Designing a minibinder against an isochorismatase family protein

The target is an isochorismatase family protein from Alphaproteobacteria, and the sequence used here may be a single domain of it. Its site is made of short helical stretches and neighbouring loops, where leucines and aromatic side chains lie among charged ones.

Target sequence: MLLRANDSILIVVDMQARLVPAVAHSEEVTGRVAFMLQVARRLDVPVILTEQYPDGLGGTVEAVRTQAPDSPVVEKMNFSAMREPDFARRLSALRRRQAVICGAETHVCVMQTAAETATTGFDTFVVADACGSRRDSDKRAGLERLARHGIEAVTSEMVAFEWLHRAGTDAFRDVIKLIR

The starting binder, 74 residues long: GELTAKEMKKLFLDPFFKFVYAGGKPFPKDFVDKMVNIDKFSPEEQKELSKEFQEELDKNPEAKKEFEKEKKEN

Computed backbone of the complex, before any changes:
């Protein structure tokens, strides 16, 4: 199925100050997360951020936080955000059926959140170029495992174009400027 | 011998994340911030961080054991 902006929630997992610099290709991953947030903001896609143990891993990096200054941040100790009641309540309250997940680490919190979000009944997608792990082999394994459970890997550009739906709109002109 | 920035980052990261994912804070936040960003420092600053890394390991025997185990596995 195609993503729809009016039925999607963007979930940004653990893009934190003491984790992101350790992620392979971290500048590229961070840039794709920021791009996703800019598109979500333009198209009114709600955003939820998570932070794993921020006392240890720090807060969400500035490059990400500044793109979603009004979005809720759910702190967690569970690797799956769906095991945090506050996260589950916020997700349910939006009354949307598509969960679009990005962040770090692909094979830990992203993977476990995506799997349990899908089990809850969401059509669940992971944005592969906006996800990262400390090792590329862990990222690859995480995405492969999710695919075997019917969780689609997409790219950030695929998401942007699916949310836009058609060319020639004001929204299309605004979003296409972000694509380089 | 003296460790390169790449070697220090590799030896530091896996044990550090094991502690942090368990809810621990084995090192001061300022030191952690430097180590996760070690690639952004000059060679001179990296040499100073190598000394700091050894000093922080000496202060924390449990962390030192985990880092020595990680060194053997590499």
């Amino acid at each position: 199925m195609l993503l729809r902006a009016n039925d999607s929630i963007l979930i940004v997992v653990d893009m934190q100050a003491r984790l992101v610099p350790a992620v392979a290709h971290s500048e590229e991953v961070t840039g794709r997360v920021a791009f996703m947030l800019q598109v979500a903001r333009r198209l009114d896609v709600p955003v939820i951020l998570t932070e794993q143990y921020p006392d240890g891993l720090g807060g969400t990096v500035e490059a990400v936080r500044t793109q979603a200054p009004d979005s809720p941040v759910v702190e967690k100790m569970n690797f799956s955000a769906m095991r945090e009641p506050d996260f589950a309540r916020r997700l349910s309250a939006l009354r949307r059926r598509q969960a679009v997940i990005c962040g770090a680490e692909t094979h830990v919190c992203v993977m476990q959140t995506a799997a349990e979000t899908a089990t809850t009944g969401f059509d669940t997608f992971v944005v592969a170029d906006a996800c990262g792990s400390r090792r590329d082999s862990d990222k690859r394994a995480g995405l492969e495992r999710l695919a075997r459970h019917g969780i689609e890997a997409v790219t950030s550009e695929m998401v942007a174009f699916e949310w836009l739906h058609r060319a020639g709109t004001d929204a299309f002109r605004d979003v296409i400027k972000l694509i380089r | 011998g003296e460790l390169t920035a790449k070697e220090m980052k590799k030896l530091f990261l896996d044990p550090f994340f094991k502690f942090v994912y368990a809810g621990g804070k084995p090192f001061p936040k300022d030191f952690v911030d430097k180590m996760v960003n070690i690639d952004k420092f000059s060679p001179e600053e990296q040499k100073e961080l190598s000394k700091e890394f050894q000093e922080e390991l000496d202060k924390n025997p449990e962390a030192k054991k985990e880092f020595e185990k990680e060194k053997k596995e590499n």

The effect of each swap is inferred from a computed model of the complex, so neither structures nor outcomes are measured.

In the starting design, the binder's first helix supplies most of the hydrophobic contact. Its F17 lies against target L19, A22, L57 and R134, and its V20 against target Y53, G56 and L57. Binder Y21 meets target F79 and hydrogen bonds to E105, while binder D14 forms salt bridges with target R134 and R135. A loop then passes target Y53 and leads into the second helix, which covers target R18 and P21. Each variant is made from the best design so far and compared with it.

The first variant combines D14->G, Y21->H and G24->S, and scores far below the starting design. It has no reliable predicted pose, so only the old contacts can guide an explanation. Glycine at binder position 14 removes the charge that pairs with target R134 and R135, and it also tends to loosen a helix. Histidine is shorter than tyrosine and may not span target F79 and E105 in the same way. Binder G24, in the loop, only grazes target Y53. The loss cannot be assigned to any one of these swaps.

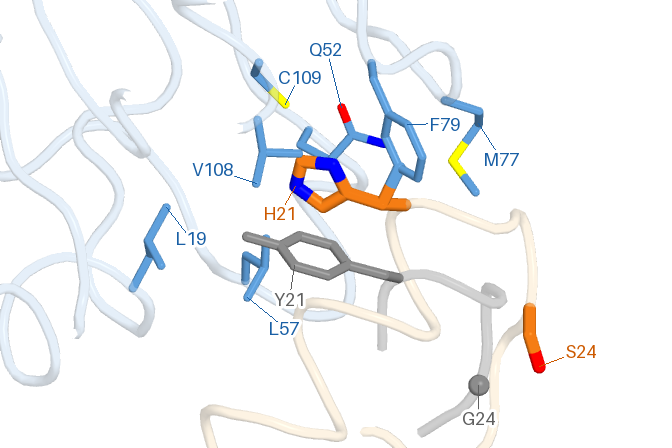
Binder swaps Y21->H and G24->S with target residues including L19, L57, M77 and F79; old side chains are gray, new ones orange and target residues blue. These views use one predicted model apiece and draw its polar contacts as dashes; the text goes by what most predictions agree on, which may be fewer bonds.

V36->Y, in the second helix, scores below the starting design. The binder's valine rests against target R18 and P21, and with tyrosine the model does not settle on a placement for the binder. A likely reading is that a compact side chain fits between the helix and the target here, whereas a long, rigid ring has too little room.

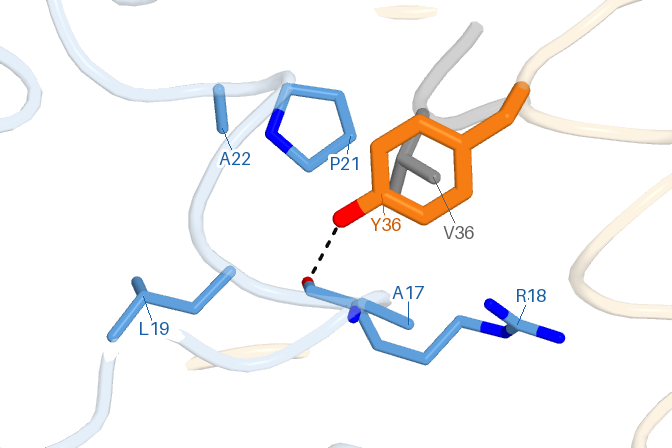
Binder swap V36->Y with target R18, L19, P21 and A22.

With Y21->G alone, the variant scores far below the starting design. The binder's tyrosine does two jobs, setting its ring against target F79 and offering its hydroxyl to target E105. Glycine can do neither, and the pose becomes uncertain. This suggests that the side chain is an anchor, although glycine may also weaken the end of the first helix.

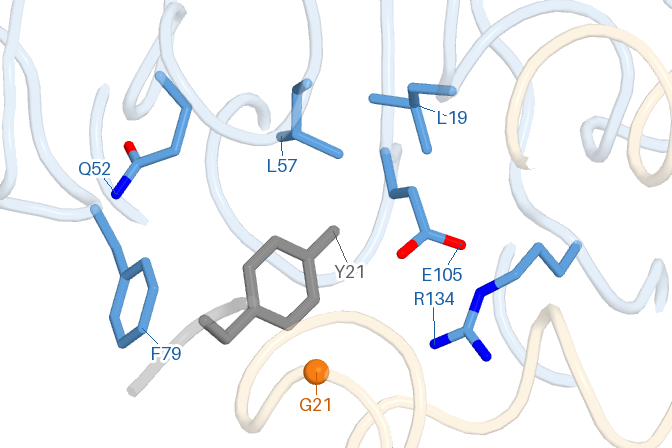
Binder swap Y21->G, laid onto the earlier design's pose, with target L19, F79, E105 and R134.

The loop swap K25->M scores far above the starting design and is carried forward. The local change is modest: lysine brushes target Y53, and methionine brushes both Y53 and G56. Farther along the binder, K29 gains packing and a salt bridge with target D55. An uncharged, flexible side chain may let the loop settle more comfortably beside the target, helping to position the second helix. That is an inference, since the light contacts of M25 itself hardly account for so large a gain.

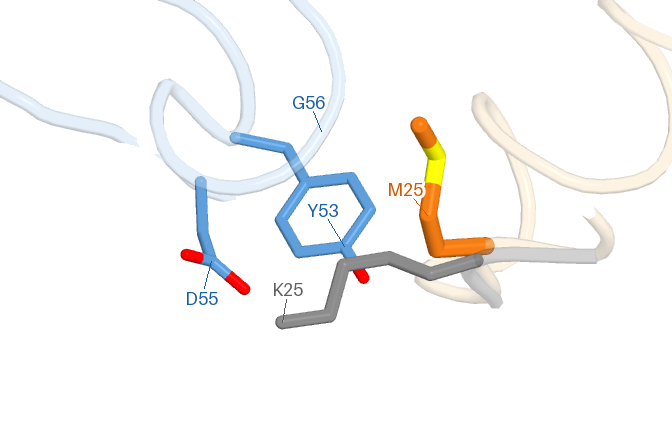
Binder swap K25->M with target Y53, D55 and G56.

V36->Y, now made on the M25 background, scores far below the best design so far. Here the binder's valine sits against target P21, and tyrosine again leaves the complex without a dependable pose. The same direction on two backgrounds supports the idea that this spot has little space for a large aromatic group.

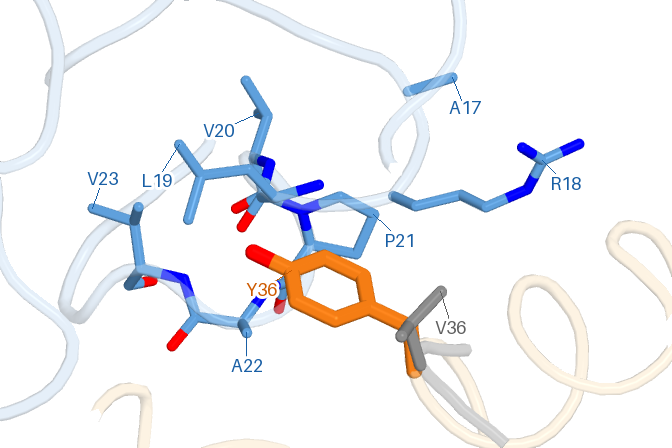
Binder swap V36->Y, laid onto the earlier design's pose, with target R18, V20, P21 and A22.

A variant carrying D33->S scores far below the best design so far. The binder's aspartate, in the second helix, forms a salt bridge with target R18. Serine still hydrogen bonds to that arginine, but it is shorter and neutral. The comparison suggests that a polar contact is not enough and that the negative charge matters, perhaps all the more because binder K29 brings another positive charge close to the arginine.

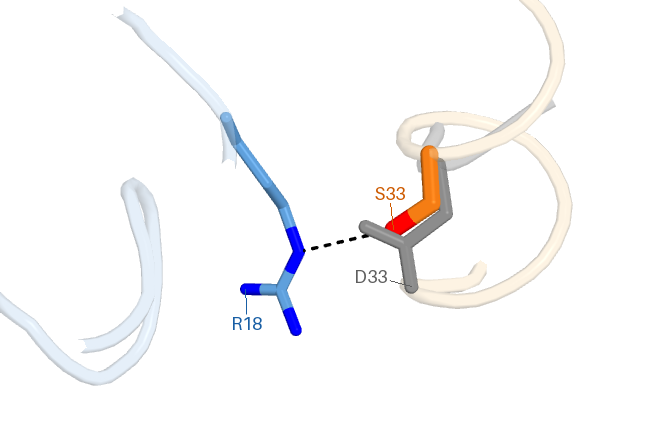
Binder swap D33->S with target R18.

Back in the loop, M25->Y scores far below the best design so far. Methionine lightly touches target Y53 and G56, and no trustworthy pose emerges with tyrosine in its place. Simply removing the original lysine's charge is therefore not sufficient. The slim, bendable methionine can probably adapt to this surface in a way that a broad ring cannot.

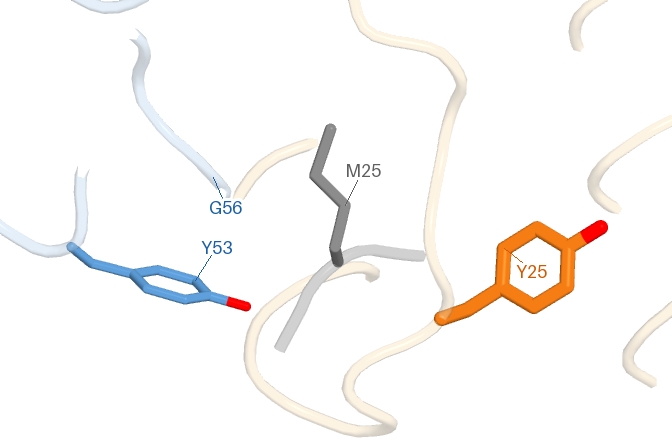
Binder swap M25->Y, laid onto the earlier design's pose, with target Y53 and G56.

Y21->N gives a variant that scores far below the best design so far, and its placement on the target is unresolved. Asparagine can donate a hydrogen bond, but it lacks both the tyrosine's reach toward target E105 and the ring that meets target F79. Taken with the glycine result, and consistent with the variant containing histidine, this points to a need for length, aromatic surface and a polar tip in one side chain.

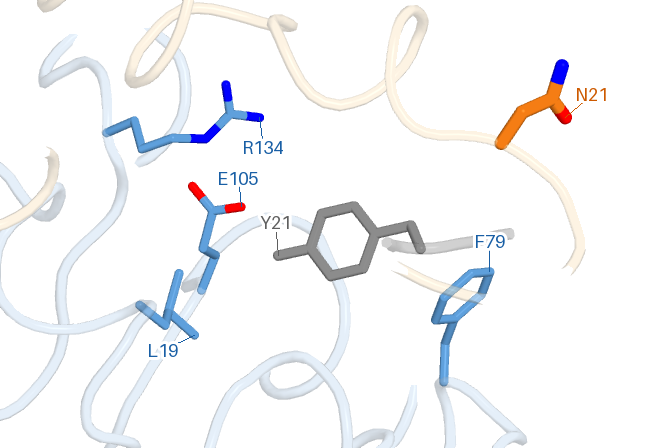
Binder swap Y21->N, laid onto the earlier design's pose, with target L19, F79, E105 and R134.

Made together, L13->I, F17->H and G23->R score far below the best design so far. Beforehand, binder L13 leans on target A22, F17 nestles among target L19, A22, L57 and R134, and the backbone of G23 hydrogen bonds to target Y53. The variant gives no firm pose in which to follow these contacts. Histidine puts a polar ring in largely nonpolar surroundings, and arginine may hinder a turn that glycine makes easily. Either could be costly, but this variant does not separate the swaps.

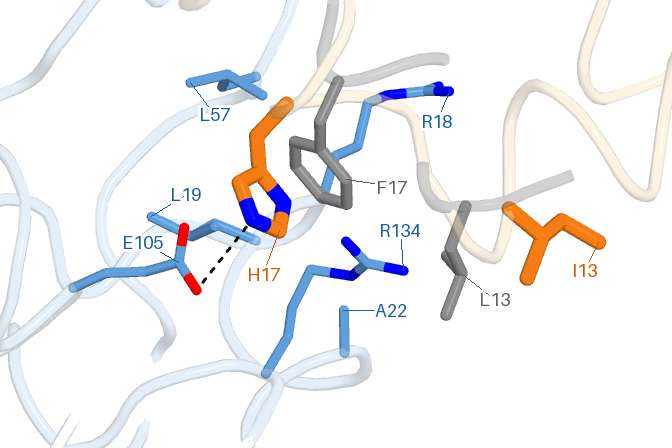
Binder swaps F17->H and L13->I with target L19, A22, L57 and R134.

On its own, F17->M scores far below the best design so far. Methionine keeps the position hydrophobic, yet the model can no longer place the binder with confidence. The phenylalanine's flat, rigid ring probably fills the space among target L19, A22, L57 and R134 better than a flexible chain does. Shape and nonpolar character both seem to count, which would also fit the earlier variant with histidine here.

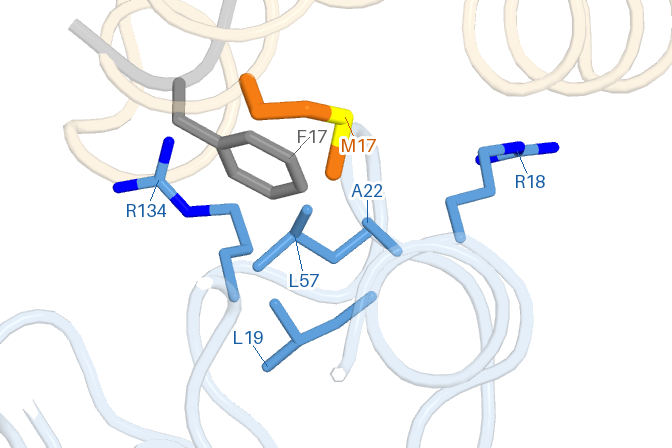
Binder swap F17->M with target L19, A22, L57 and R134.

The combination of M8->F, M25->E and V36->I scores far below the best design so far. Binder position 8 makes no consistent contact with the target as either residue. Glutamate at position 25 skims target Y53 and D55, where methionine skims Y53 and G56. Isoleucine at position 36 keeps target P21 and adds R18, while the neighbouring binder N37 loses its contact with P21. Repulsion between the new glutamate and target D55 is a plausible cause, as is a nudge to the second helix from the larger isoleucine, but neither is isolated.

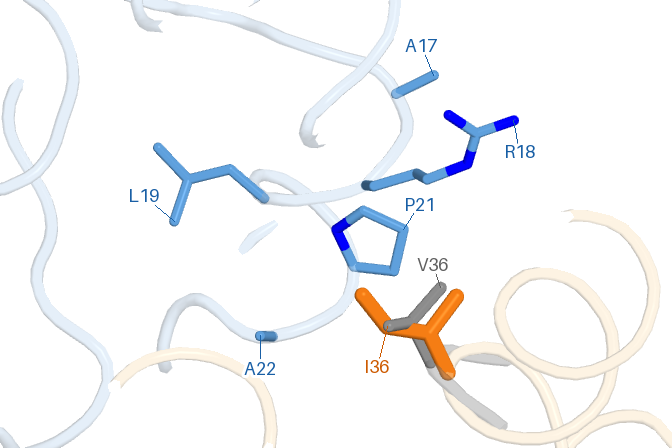
Binder swap V36->I with target A17, R18, P21 and A22.

K9->Y, in the first helix, scores far below the best design so far. The binder's lysine hydrogen bonds to the backbone of target P21 in the starting design, but by this stage it makes only a glancing contact there. With tyrosine the pose is uncertain. The loss of so light a contact does not explain the size of the drop.

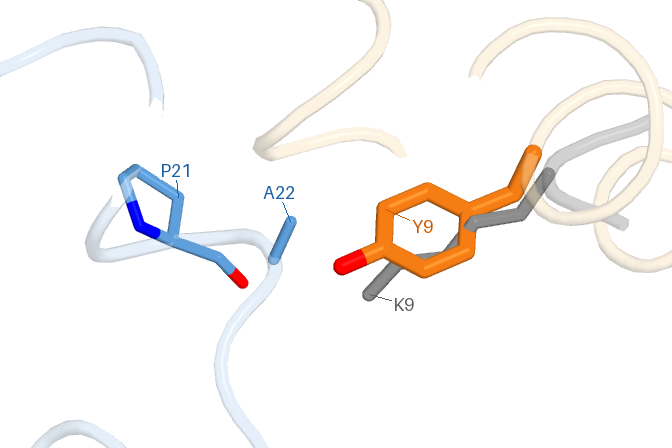
Binder swap K9->Y, laid onto the earlier design's pose, with target P21 and A22.

One helical turn along, L13->E scores far below the best design so far and yields no convincing pose. The binder's leucine lies against target A22, whose methyl group offers nothing to pair with a charge. Glutamate probably pays for being partly shielded from water while giving up a nonpolar contact.

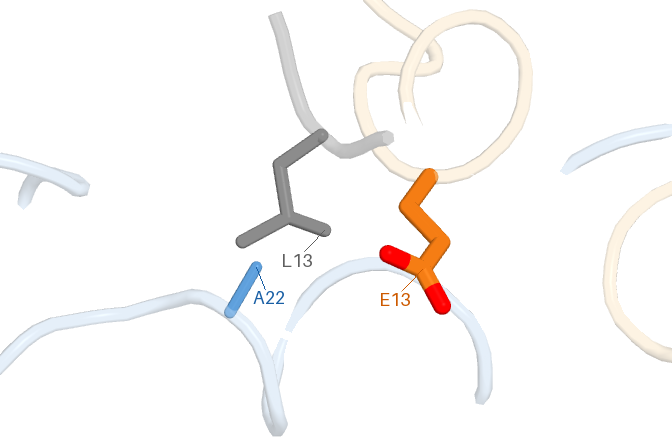
Binder swap L13->E with target A22.

P15->I scores above the best design so far and is kept. Neither proline nor isoleucine at this binder position has a lasting contact with the target. The new contacts appear next door, where binder F16 now packs against target R18 and L57. Proline lacks the backbone NH used in helical hydrogen bonding, so replacing it may let the first helix adjust and present F16 more fully. A swap can thus improve a predicted interface without touching the target itself.

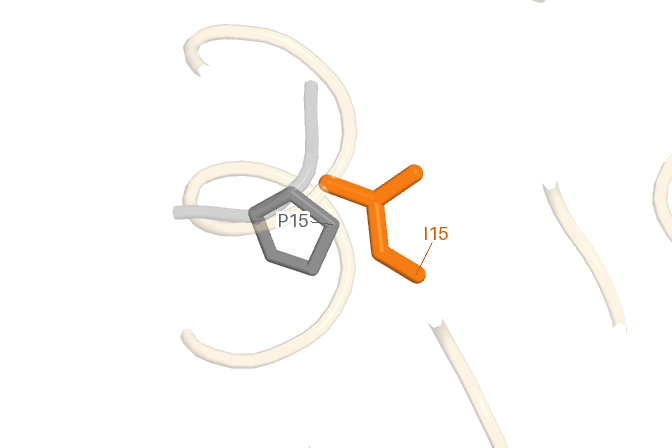
Binder swap P15->I, with no target residue close enough to be drawn.

Combining K9->Y, L13->I and G24->K gives a variant that scores above the best design so far, and all three are retained. Their own contacts are faint: binder Y9 grazes target P21 and A22, and I13 grazes target A22 and R134, where leucine sits more firmly on A22. In the loop, position 24 gives up a backbone hydrogen bond to target Y53 and only brushes it as lysine. Binder M25 now makes a backbone hydrogen bond to Y53 and packs against target G56. A reseated loop may explain the gain, but no single swap can be credited. K9->Y scores far lower alone on the earlier background, so its effect appears to depend on the surrounding sequence, or the other swaps outweigh it.

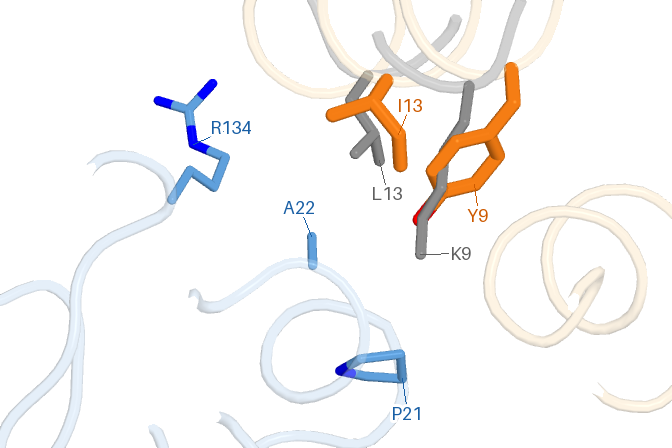
Binder swaps L13->I and K9->Y with target P21, A22 and R134.

This variant is the best design overall. It carries K9->Y, L13->I, P15->I, G24->K and K25->M, scores far above the starting design and has a confidently predicted interface.

Final sequence: GELTAKEMYKLFIDIFFKFVYAGKMPFPKDFVDKMVNIDKFSPEEQKELSKEFQEELDKNPEAKKEFEKEKKEN

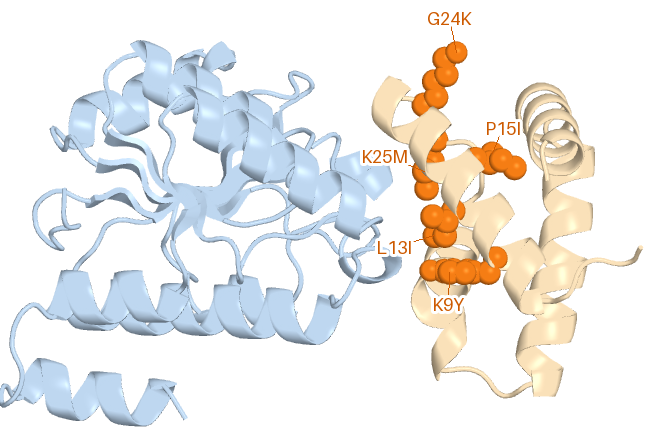
The whole final complex, with the target pale blue, the binder pale orange and side chains that differ from the start as orange spheres.

For this target, the predictions favor an aromatic core on the binder's first helix. That means phenylalanine at 17 among target L19, A22, L57 and R134, and tyrosine at 21 reaching target F79 and E105. Binder F16, against target R18 and L57, and V20, against target Y53, G56 and L57, extend this core, though neither is varied directly. Isoleucine is preferred to proline at 15. In the loop, the predictions favor methionine at 25 beside target G56, with the backbone at 23 and 25 hydrogen bonding to target Y53. On the second helix, they favor a negative charge at 33 for target R18, flanked by binder K29 and V32, and a compact valine at 36 against target P21. The changes to avoid, by these predictions, are smaller or non-aromatic side chains at 17 and 21, tyrosine at 25 or 36, glutamate at 13 and loss of the charge at 33.